Side-chain changes in a minibinder against Acaryochloris phage protein Gp37/Gp68

The target was phage protein Gp37/Gp68 from Acaryochloris, with the sequence: MENSKIEWTHHTFNSWIGCAHNSPGCLNCYAEAMMDKRYHRVKWGKDGTRSRTSESYWKQPHKWNRKAAERGVTETVFCASLADVFEDRDDLINWRLDLFDEVIEKTPNLIWLLLTKRVDVAAKFLQFRQVPSQVWLGQSICTQRESDVVIPKLAKLQKKVGGIFLSCEPLLEPLDLSALPANWCITGGESGPSARPCDVTWIRSIRDQCKSAEIPVFIKQLGSKPVGVPKLRSAKGGDAEEWPQDLRVREFPVFG

The starting design, a 63-residue minibinder, was: MLEELAKEIEKMNPDEPEENRKEIIRLGKEKGFSDEDIKKLLRVMVLYFFSGEPAEKALKRYL

The two are predicted to dock like this:
Amino acid sequence: MENSKIEWTHHTFNSWIGCAHNSPGCLNCYAEAMMDKRYHRVKWGKDGTRSRTSESYWKQPHKWNRKAAERGVTETVFCASLADVFEDRDDLINWRLDLFDEVIEKTPNLIWLLLTKRVDVAAKFLQFRQVPSQVWLGQSICTQRESDVVIPKLAKLQKKVGGIFLSCEPLLEPLDLSALPANWCITGGESGPSARPCDVTWIRSIRDQCKSAEIPVFIKQLGSKPVGVPKLRSAKGGDAEEWPQDLRVREFPVFG
Amino acid sequence: MLEELAKEIEKMNPDEPEENRKEIIRLGKEKGFSDEDIKKLLRVMVLYFFSGEPAEKALKRYL
């Protein structure tokens, strides 16, 4: 999608649509609600379907790259909001190779923020090749158990990619990120009518850990069920003007 | 030609990605492959290491 509505990125790109749950954070997944349950475009799940996006859509990143080059800037692309680039399915391998070989490698003026819940698959795929410096790898972390498993694995990849980011959203409990092997952290509460509670002290803890490690933090939203703040008007708690002042932190790293 | 090339790819050390890339480029130029076809060789190497698909089978599909 050109000119995404996500506050922390310039663009969103979905090379295909469809995914499976593999984390407690997947319970109330917006992408599943929209693409499977509302629009019936794919069947969500391990044994479901995956739909490659159109050939004309796959040309959009090259347009973004040319415009960024003409302006002398670098722009960011979130990949992916409706899928996981590193989902471990045989039918995705060639689409992933097309994404890397025909799009990412040919768009050096775009920083590719590849968010995954499958760091092991990402590590295996990236191990066997040079990785362009425009590739940033991110992992979703919603619980302490996920943090304990994922953080050491990301630490091993710090020198393989251009950057590491953490998506600590939706926060389902307090997190201790330990050594924090990242260049950027994004955090927030769960959105939607079935959102689980997010205590704002969990968000403050992430902010404080990032400050101590000198890593920029982006507080995206307090969620639809924030605890420890007065009732918010914004449905997902994404209007920072309603937050306590100390939570109004939206920092960006230096991209490439 | 493809069988010989596949054997060369399958002998490469998966823990040496930069050296493997250089060698595939050298082999491809030596055998007269275009720059675009050399990219297909690099893709076949990644596919072999990642999935185990025999390199000769993948080369026949891409070339």
């Amino acid at each position: 999608m050109e000119n995404s509505k996500i506050e922390w990125t310039h663009h969103t790109f979905n090379s295909w649509i469809g995914c499976a749950h593999n984390s407690p954070g997947c319970l109330n997944c917006y992408a599943e609600a929209m693409m499977d349950k509302r629009y019936h475009r794919v069947k969500w799940g391990k044994d479901g379907t995956r739909s490659r996006t159109s050939e004309s859509y796959w040309k959009q990143p090259h347009k973004w790259n040319r415009k960024a080059a003409e302006r002398g800037v670098t722009e960011t692309v979130f990949c992916a909001s409706l899928a996981d680039v590193f989902e471990d399915r045989d039918d995705l391998i060639n689409w992933r190779l097309d994404l890397f070989d025909e799009v990412i490698e040919k768009t050096p003026n775009l920083i590719w923020l590849l968010l995954t819940k499958r760091v092991d698959v990402a590590a295996k795929f990236l191990q066997f090749r040079q990785v362009p410096s425009q590739v940033w790898l991110g992992q979703s972390i919603c619980t302490q158990r996920e943090s304990d498993v994922v953080i050491p694995k990301l630490a091993k990849l710090q020198k393989k990619v251009g950057g590491i980011f953490l998506s600590c959203e939706p926060l389902l409990e307090p997190l201790d990120l330990s050594a924090l092997p990242a260049n950027w952290c994004i955090t927030g509460g769960e959105s939607g009518p079935s959102a689980r509670p997010c205590d704002v002290t969990w968000i403050r803890s992430i902010r404080d850990q990032c400050k101590s490690a000198e890593i920029p933090v982006f507080i995206k939203q307090l969620g639809s069920k924030p605890v420890g703040v007065p009732k918010l008007r914004s449905a997902k708690g994404g209007d920072a003007e309603e937050w306590p002042q100390d939570l109004r932190v939206r920092e960006f790293p230096v991209f490439g | 030609m493809l069988e010989e090339l596949a054997k060369e790819i399958e002998k490469m050390n998966p823990d040496e990605p930069e050296e493997n890339r250089k060698e595939i480029i050298r082999l491809g130029k030596e055998k007269g492959f275009s720059d675009e076809d050399i990219k297909k060789l690099l893709r076949v190497m990644v596919l072999y290491f990642f999935s185990g698909e025999p390199a000769e089978k993948a080369l026949k599909r891409y070339l």

Every structure and outcome described here reflects a computed view of the interface, not a laboratory measurement.

With F49D, the predicted interface was worse than that of the starting design, which remained the template, meaning the best design so far and the basis for the next variant. Phe49, in the binder's third helix, had rested against target Phe128. With aspartate there, the binder could not be placed reliably. A short, charged side chain was probably a poor substitute for one aromatic ring meeting another.

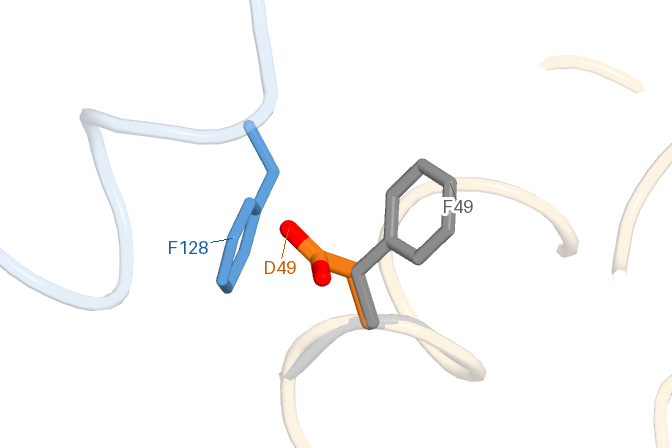
F49D laid onto the template's pose near target Phe128, with the old side chain in gray, the new one in orange and the target in blue. Dashes in these pictures mark polar contacts in a single prediction; the text goes by what most predictions agree on, which may be fewer bonds.

Once F50M+P54D was in place, the binder was expected to hold the target about as before, and neither change was kept. Phe50, in the third helix, had contacted target Ile93, Lys124, Phe125 and Phe128. Methionine reached all four, although a backbone hydrogen bond to Lys124 disappeared, and binder Leu47 picked up target Ile93. Loop position 54 had no lasting contact as either proline or aspartate. The preserved packing suggested that a flexible nonpolar chain could stand in for the ring at position 50.

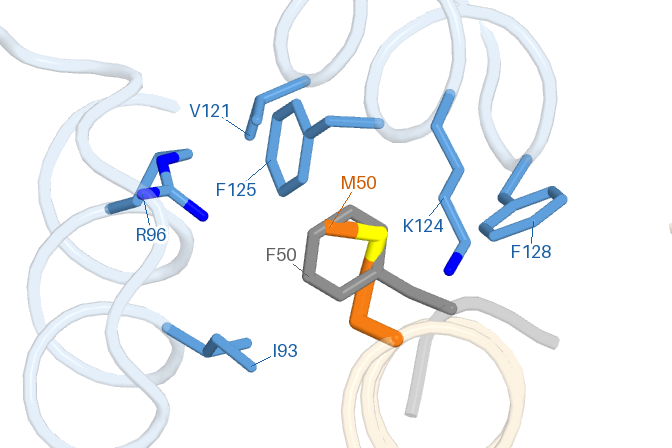
F50M with target Ile93, Arg96, Val121, Lys124, Phe125 and Phe128.

In the calculations, P17E was predicted to weaken binding, so it was dropped. Pro17, in the binder's second helix, had lain against target Phe128 and Arg129, whereas the glutamate variant had no dependable binding position. A charged group may have been unwelcome beside the Phe128 ring, even with an arginine nearby.

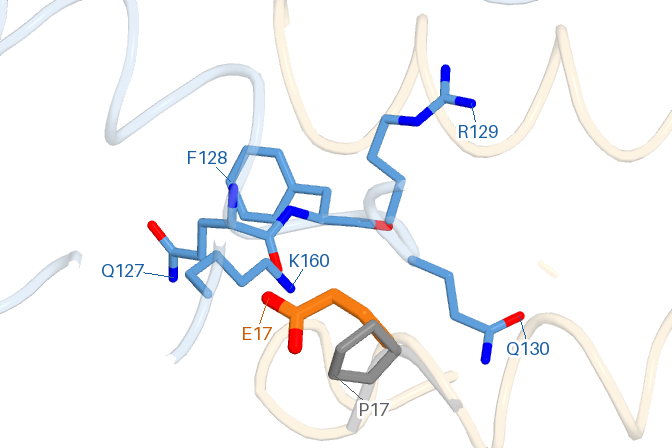
P17E laid onto the template's pose, with target Gln127, Phe128, Arg129, Gln130 and Lys160.

The computed outcome for Y62L, relative to the template, was roughly a wash, and tyrosine stayed. Tyr62, in the binder's fourth helix, had formed a hydrogen bond with target Asn94, which a leucine side chain cannot do. The variant's placement was uncertain, however, so the contacts did not explain why it fared about as well.

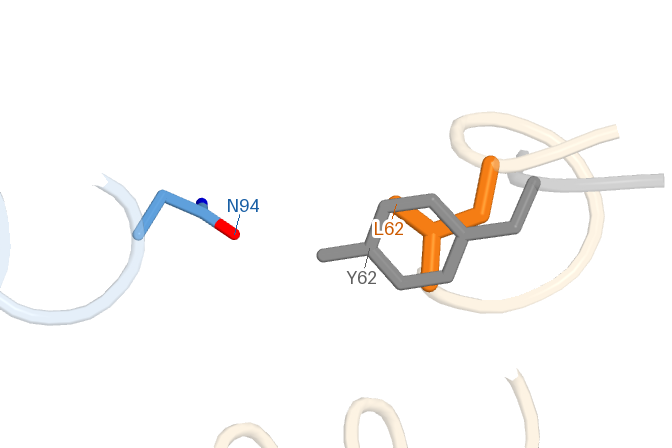
Y62L with target Asn94.

Incorporating R21Y was predicted to boost affinity, and this variant became the template. Arg21, in the binder's second helix, had only grazed target Gln130. Tyrosine settled against both Arg129 and Gln130 in that target loop. Its ring probably offered these long side chains a broader surface, and removing a positive charge near Arg129 may also have helped.

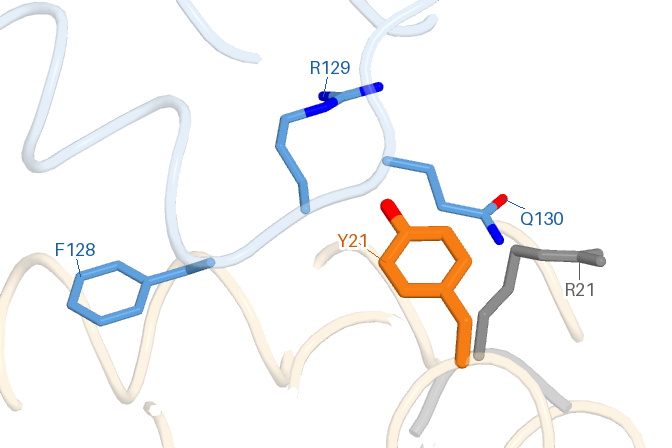
R21Y with target Phe128, Arg129 and Gln130.

For Y21D+S51V, the modelled interface was far worse than the template's, and the pair was discarded. Binder Tyr21 had leaned on target Arg129 and Gln130, while Ser51, in the third helix, had just brushed target Ile93. No convincing arrangement of the complex emerged afterward. Losing the tyrosine's packing was a plausible cause, but its effect could not be separated from that of the branched valine.

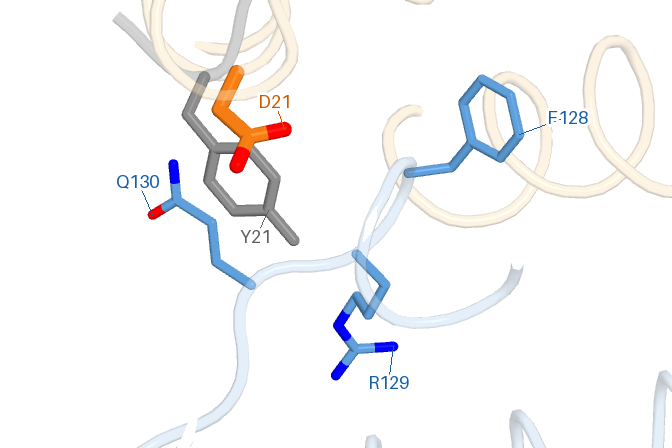
Y21D with target Phe128, Arg129 and Gln130.

With V46A+F50E introduced, the binder was expected to bind much more loosely, and the template stood. Both positions lay in the third helix, where Val46 had touched target Leu97 and Phe50 had nestled among target Ile93, Val121, Lys124, Phe125 and Phe128. The variant lacked a well-defined bound position. Alanine removed nonpolar bulk and glutamate brought a charge to a largely hydrophobic patch, so either or both could have been responsible.

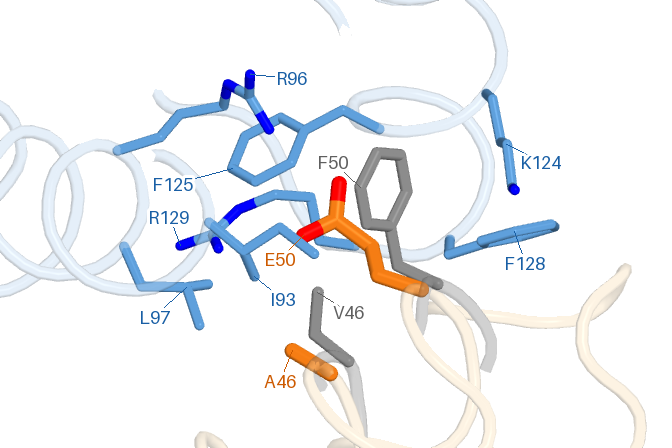
V46A+F50E with target Ile93, Leu97, Lys124, Phe125 and Phe128 among the residues drawn.

R43V was predicted to weaken binding greatly and was not retained. From the binder's third helix, Arg43 had made salt bridges to target Asp98 and Asp101, hydrogen bonded to both the side chain and backbone of Asn94, and lain along Leu97. The valine variant could not be positioned with confidence. Valine is short and uncharged, and the loss of that polar network was the likely reason.

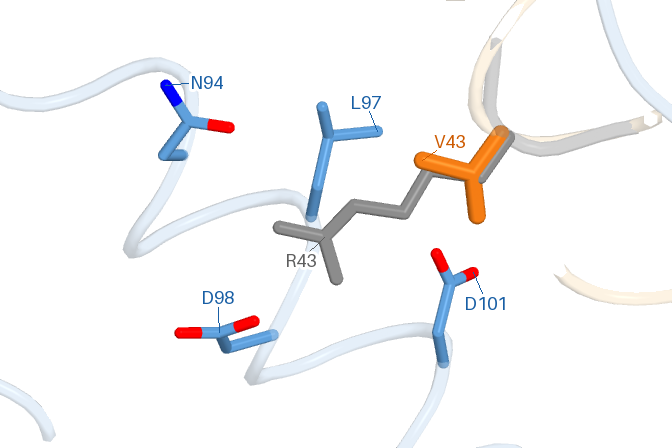
R43V laid onto the template's pose, with target Asn94, Leu97, Asp98 and Asp101.

The predicted result for R43E, set against the template, was a large loss, so arginine remained. Again there was no trustworthy model of the bound state. Glutamate put a negative charge where binder Arg43 had paired with target Asp98 and Asp101, presumably turning attraction into repulsion. Being polar was apparently not enough at this position.

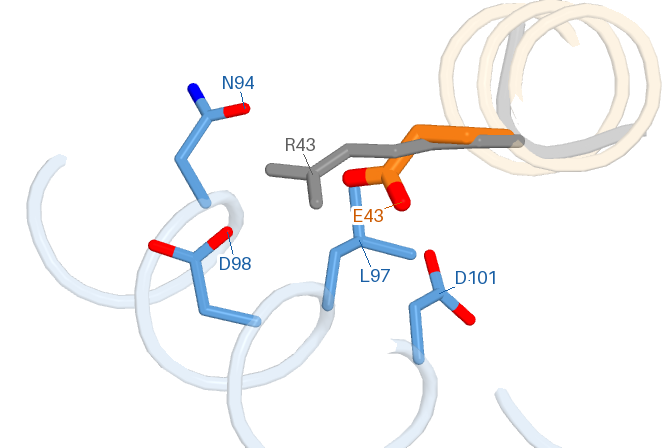
R43E laid onto the template's pose, with target Asn94, Leu97, Asp98 and Asp101.

Incorporating R43A+F50Y was expected to reduce affinity sharply, and neither change went forward. The binder's position on the target became unclear. Alanine could not reproduce Arg43's bonds to target Asn94, Asp98 and Asp101, while tyrosine added a hydroxyl to the ring that had sat by target Ile93, Val121 and Phe125. Given the single changes at position 43, removing arginine may have been sufficient, leaving the effect of Tyr50 unknown.

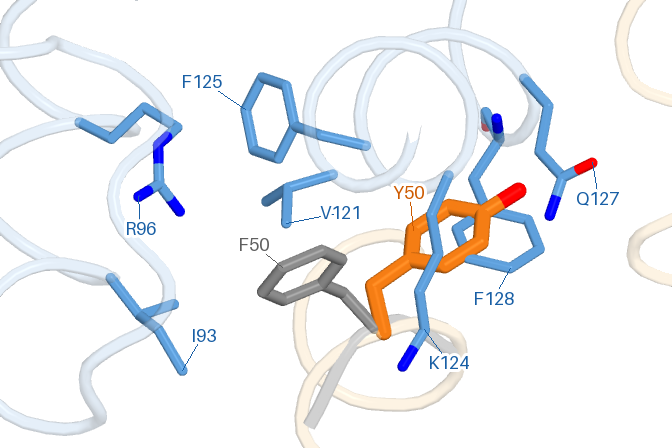
F50Y laid onto the template's pose, with target residues including Ile93, Val121, Lys124, Phe125 and Phe128.

With L47H, the computed interface was better than the template's, and the change was carried forward alongside R21Y. Leu47, in the third helix, had contacted target Leu97, whereas histidine met Ile93 and Asn94. A ring with polar nitrogens may have suited this boundary between nonpolar and polar surface.

Contacts also shifted elsewhere. Binder Met45, Val46 and Tyr62 gained packing against target Phe128, Phe125 and Asn94, respectively. Meanwhile, binder Pro14 parted from target Phe128, binder Pro17 from target Arg129, and binder Glu18 lost a hydrogen bond to target Gln130. The benefit may therefore have come partly from a resettling of the wider interface.

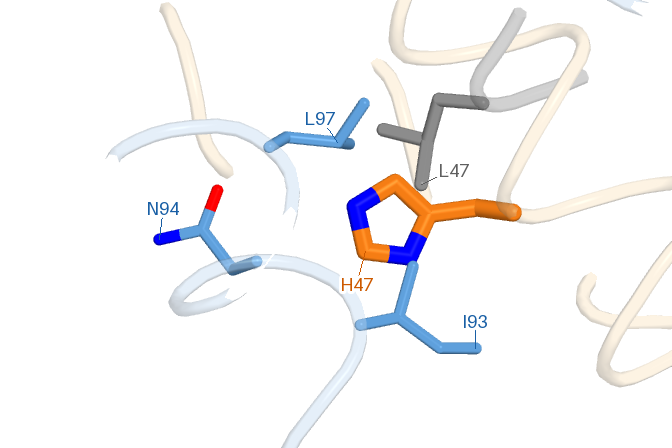
L47H with target Ile93, Asn94 and Leu97.

Once F49N was made, the binder was predicted to hold the target far more weakly, and the template was unchanged. Binder Phe49 had pressed against target Phe128 and made a backbone hydrogen bond to target Lys124. The asparagine variant gave no reliable complex. Since neutral asparagine fared poorly, as aspartate had, the missing aromatic surface seemed a better explanation than charge alone.

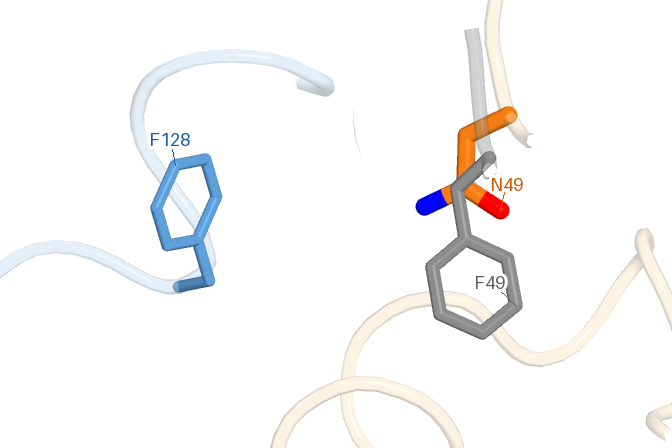
F49N with target Phe128.

In the calculations, P17G+F50M was predicted to strengthen binding, and both changes entered the template. Binder Pro17 had rested on target Gln127 and Phe128, which glycine only skimmed, and neighboring binder Glu18 gained a backbone-to-backbone hydrogen bond with Gln127. Met50 kept the phenylalanine's contacts with target Ile93, Lys124 and Phe125, but not Val121. Replacing rigid proline with glycine may have let the two backbones meet, although neither change was tested alone and the credit belonged to the pair.

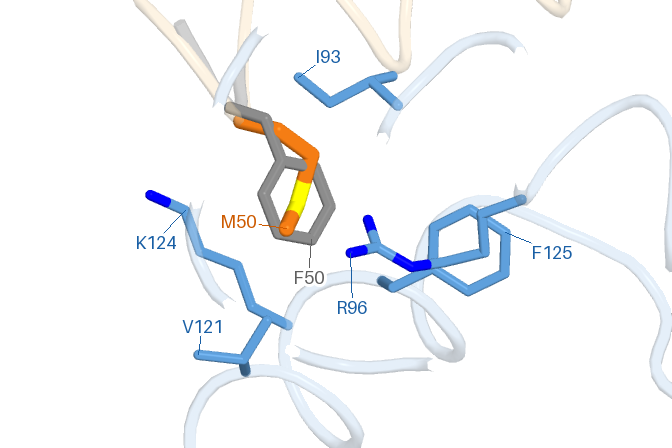
F50M with target Ile93, Arg96, Val121, Lys124 and Phe125.

The modelled outcome for E16K, compared with the template, was a gain, and the lysine was kept. This binder loop position made no persistent contact with the target before or after, so the contacts did not explain the result. An effect of the charge reversal on the loop's shape or on longer-range electrostatics was possible.

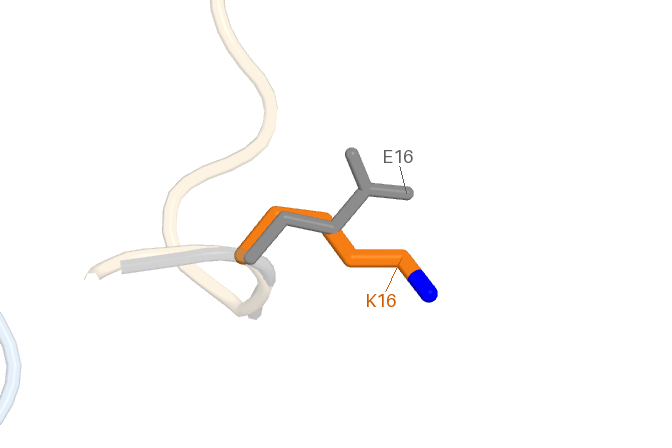
E16K, with no target residue close enough to be drawn.

Incorporating S51A was expected to leave affinity about the same, and serine was retained. At this position in the binder's third helix, both side chains sat against target Asp90. The serine hydroxyl therefore appeared to add little to that contact.

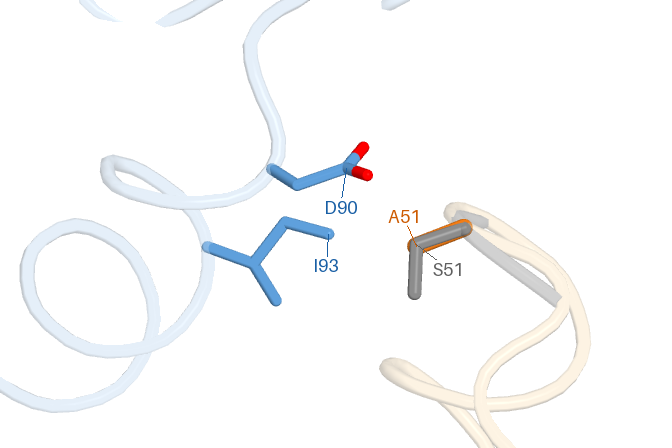
S51A with target Asp90 and Ile93.

When Y62L was tried on the updated template, the predicted interface was worse, and the change was set aside. Binder Tyr62 had by then been both packing against target Asn94 and hydrogen bonding to it. Leucine scarcely reached that residue, and binder Arg43 also lost its packing against target Asp98. The same change had been about neutral in the starting design, suggesting that the tyrosine mattered more once the surrounding interface had shifted.

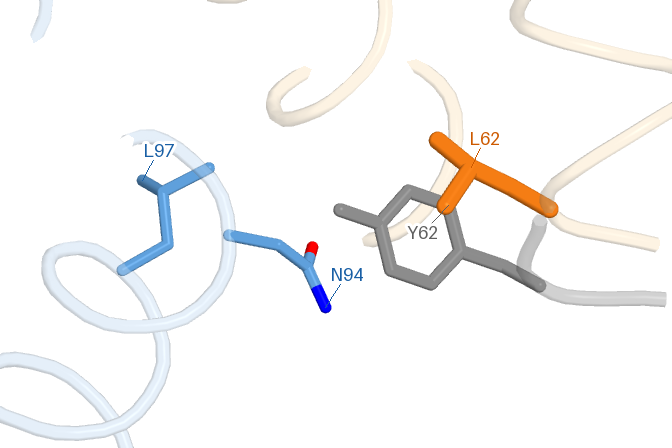
Y62L with target Asn94 and Leu97.

With F33L in place, the binder was predicted to bind much as before, and the template kept its phenylalanine. Position 33 lay in a binder loop, and neither side chain engaged the target consistently. Exchanging one hydrophobic residue for another there presumably left the binding face undisturbed.

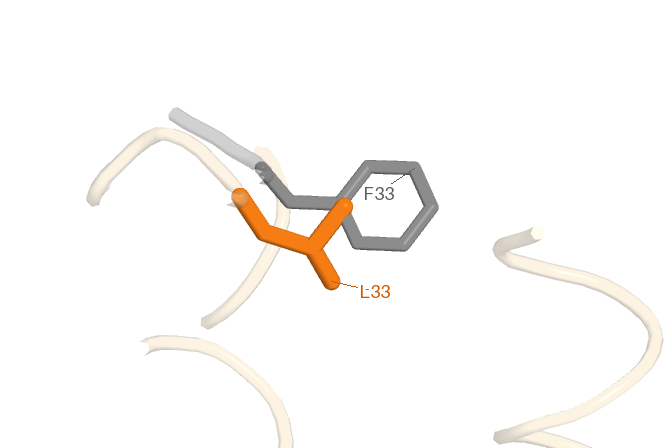
F33L, with no target residue near enough to appear.

R43L was computed to weaken binding severely and was not adopted. Leucine lay against target Ile93, Asn94 and Leu97, but the arginine's salt bridges to Asp98 and Asp101 were gone, as were its hydrogen bonds to Asn94 and the Leu97 backbone. Binder Tyr21 left target Arg129 and Gln130 to hydrogen bond with Asp101, and binder Val46 lost target Leu97. Binder Glu18 gained contact with target Arg129 and a hydrogen bond to the Gln130 backbone. These new interactions apparently could not make up for the arginine's network.

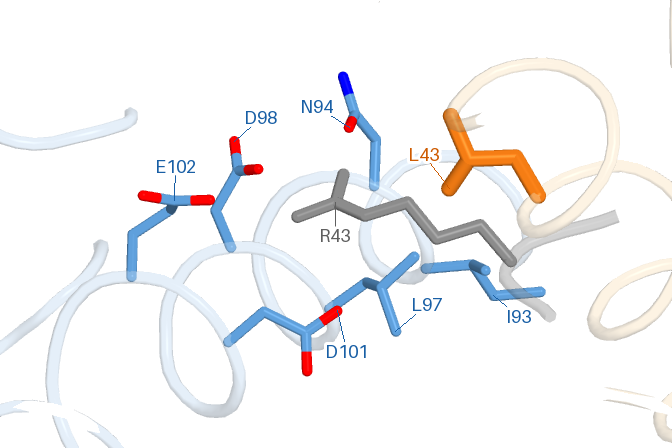
R43L with target Ile93, Asn94, Leu97, Asp98, Asp101 and Glu102.

The best design overall carried E16K+P17G+R21Y+L47H+F50M. It was predicted to bind far better than the starting design, and its interface was modelled with confidence. Its sequence was: MLEELAKEIEKMNPDKGEENYKEIIRLGKEKGFSDEDIKKLLRVMVHYFMSGEPAEKALKRYL

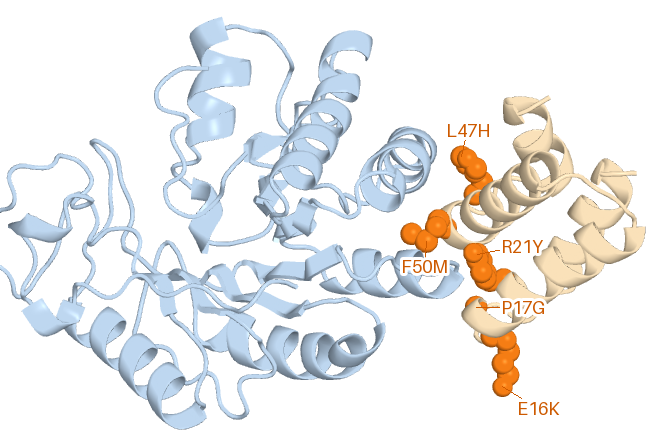
The whole final complex, with the target in pale blue, the binder in pale orange and the side chains that differ from the start as orange spheres.

Against this target, the predictions favored an interface carried by the binder's third helix. They called for arginine at position 43, reaching target Asn94, Asp98 and Asp101, and an aromatic ring at position 49 against target Phe128. Nonpolar binder residues Met45, Val46 and Met50 covered the patch formed by target Ile93, Leu97, Phe125 and Phe128, with phenylalanine also accommodated at position 50. Histidine was preferred to leucine at position 47, beside target Ile93 and Asn94.

Around that helix, the predictions favored tyrosine at binder position 21 against target Arg129 and Gln130, and another at position 62 against target Asn94. They also favored binder Gly17, tested only together with Met50, and Lys16, for reasons the contacts did not reveal. Conservative changes at positions 33 and 51 made little difference. The changes to avoid were aliphatic or acidic replacements for Arg43, small polar residues at position 49 and glutamate at position 17. Acidic residues at positions 21 and 50 also accompanied large predicted losses, though each was tried only alongside a second change.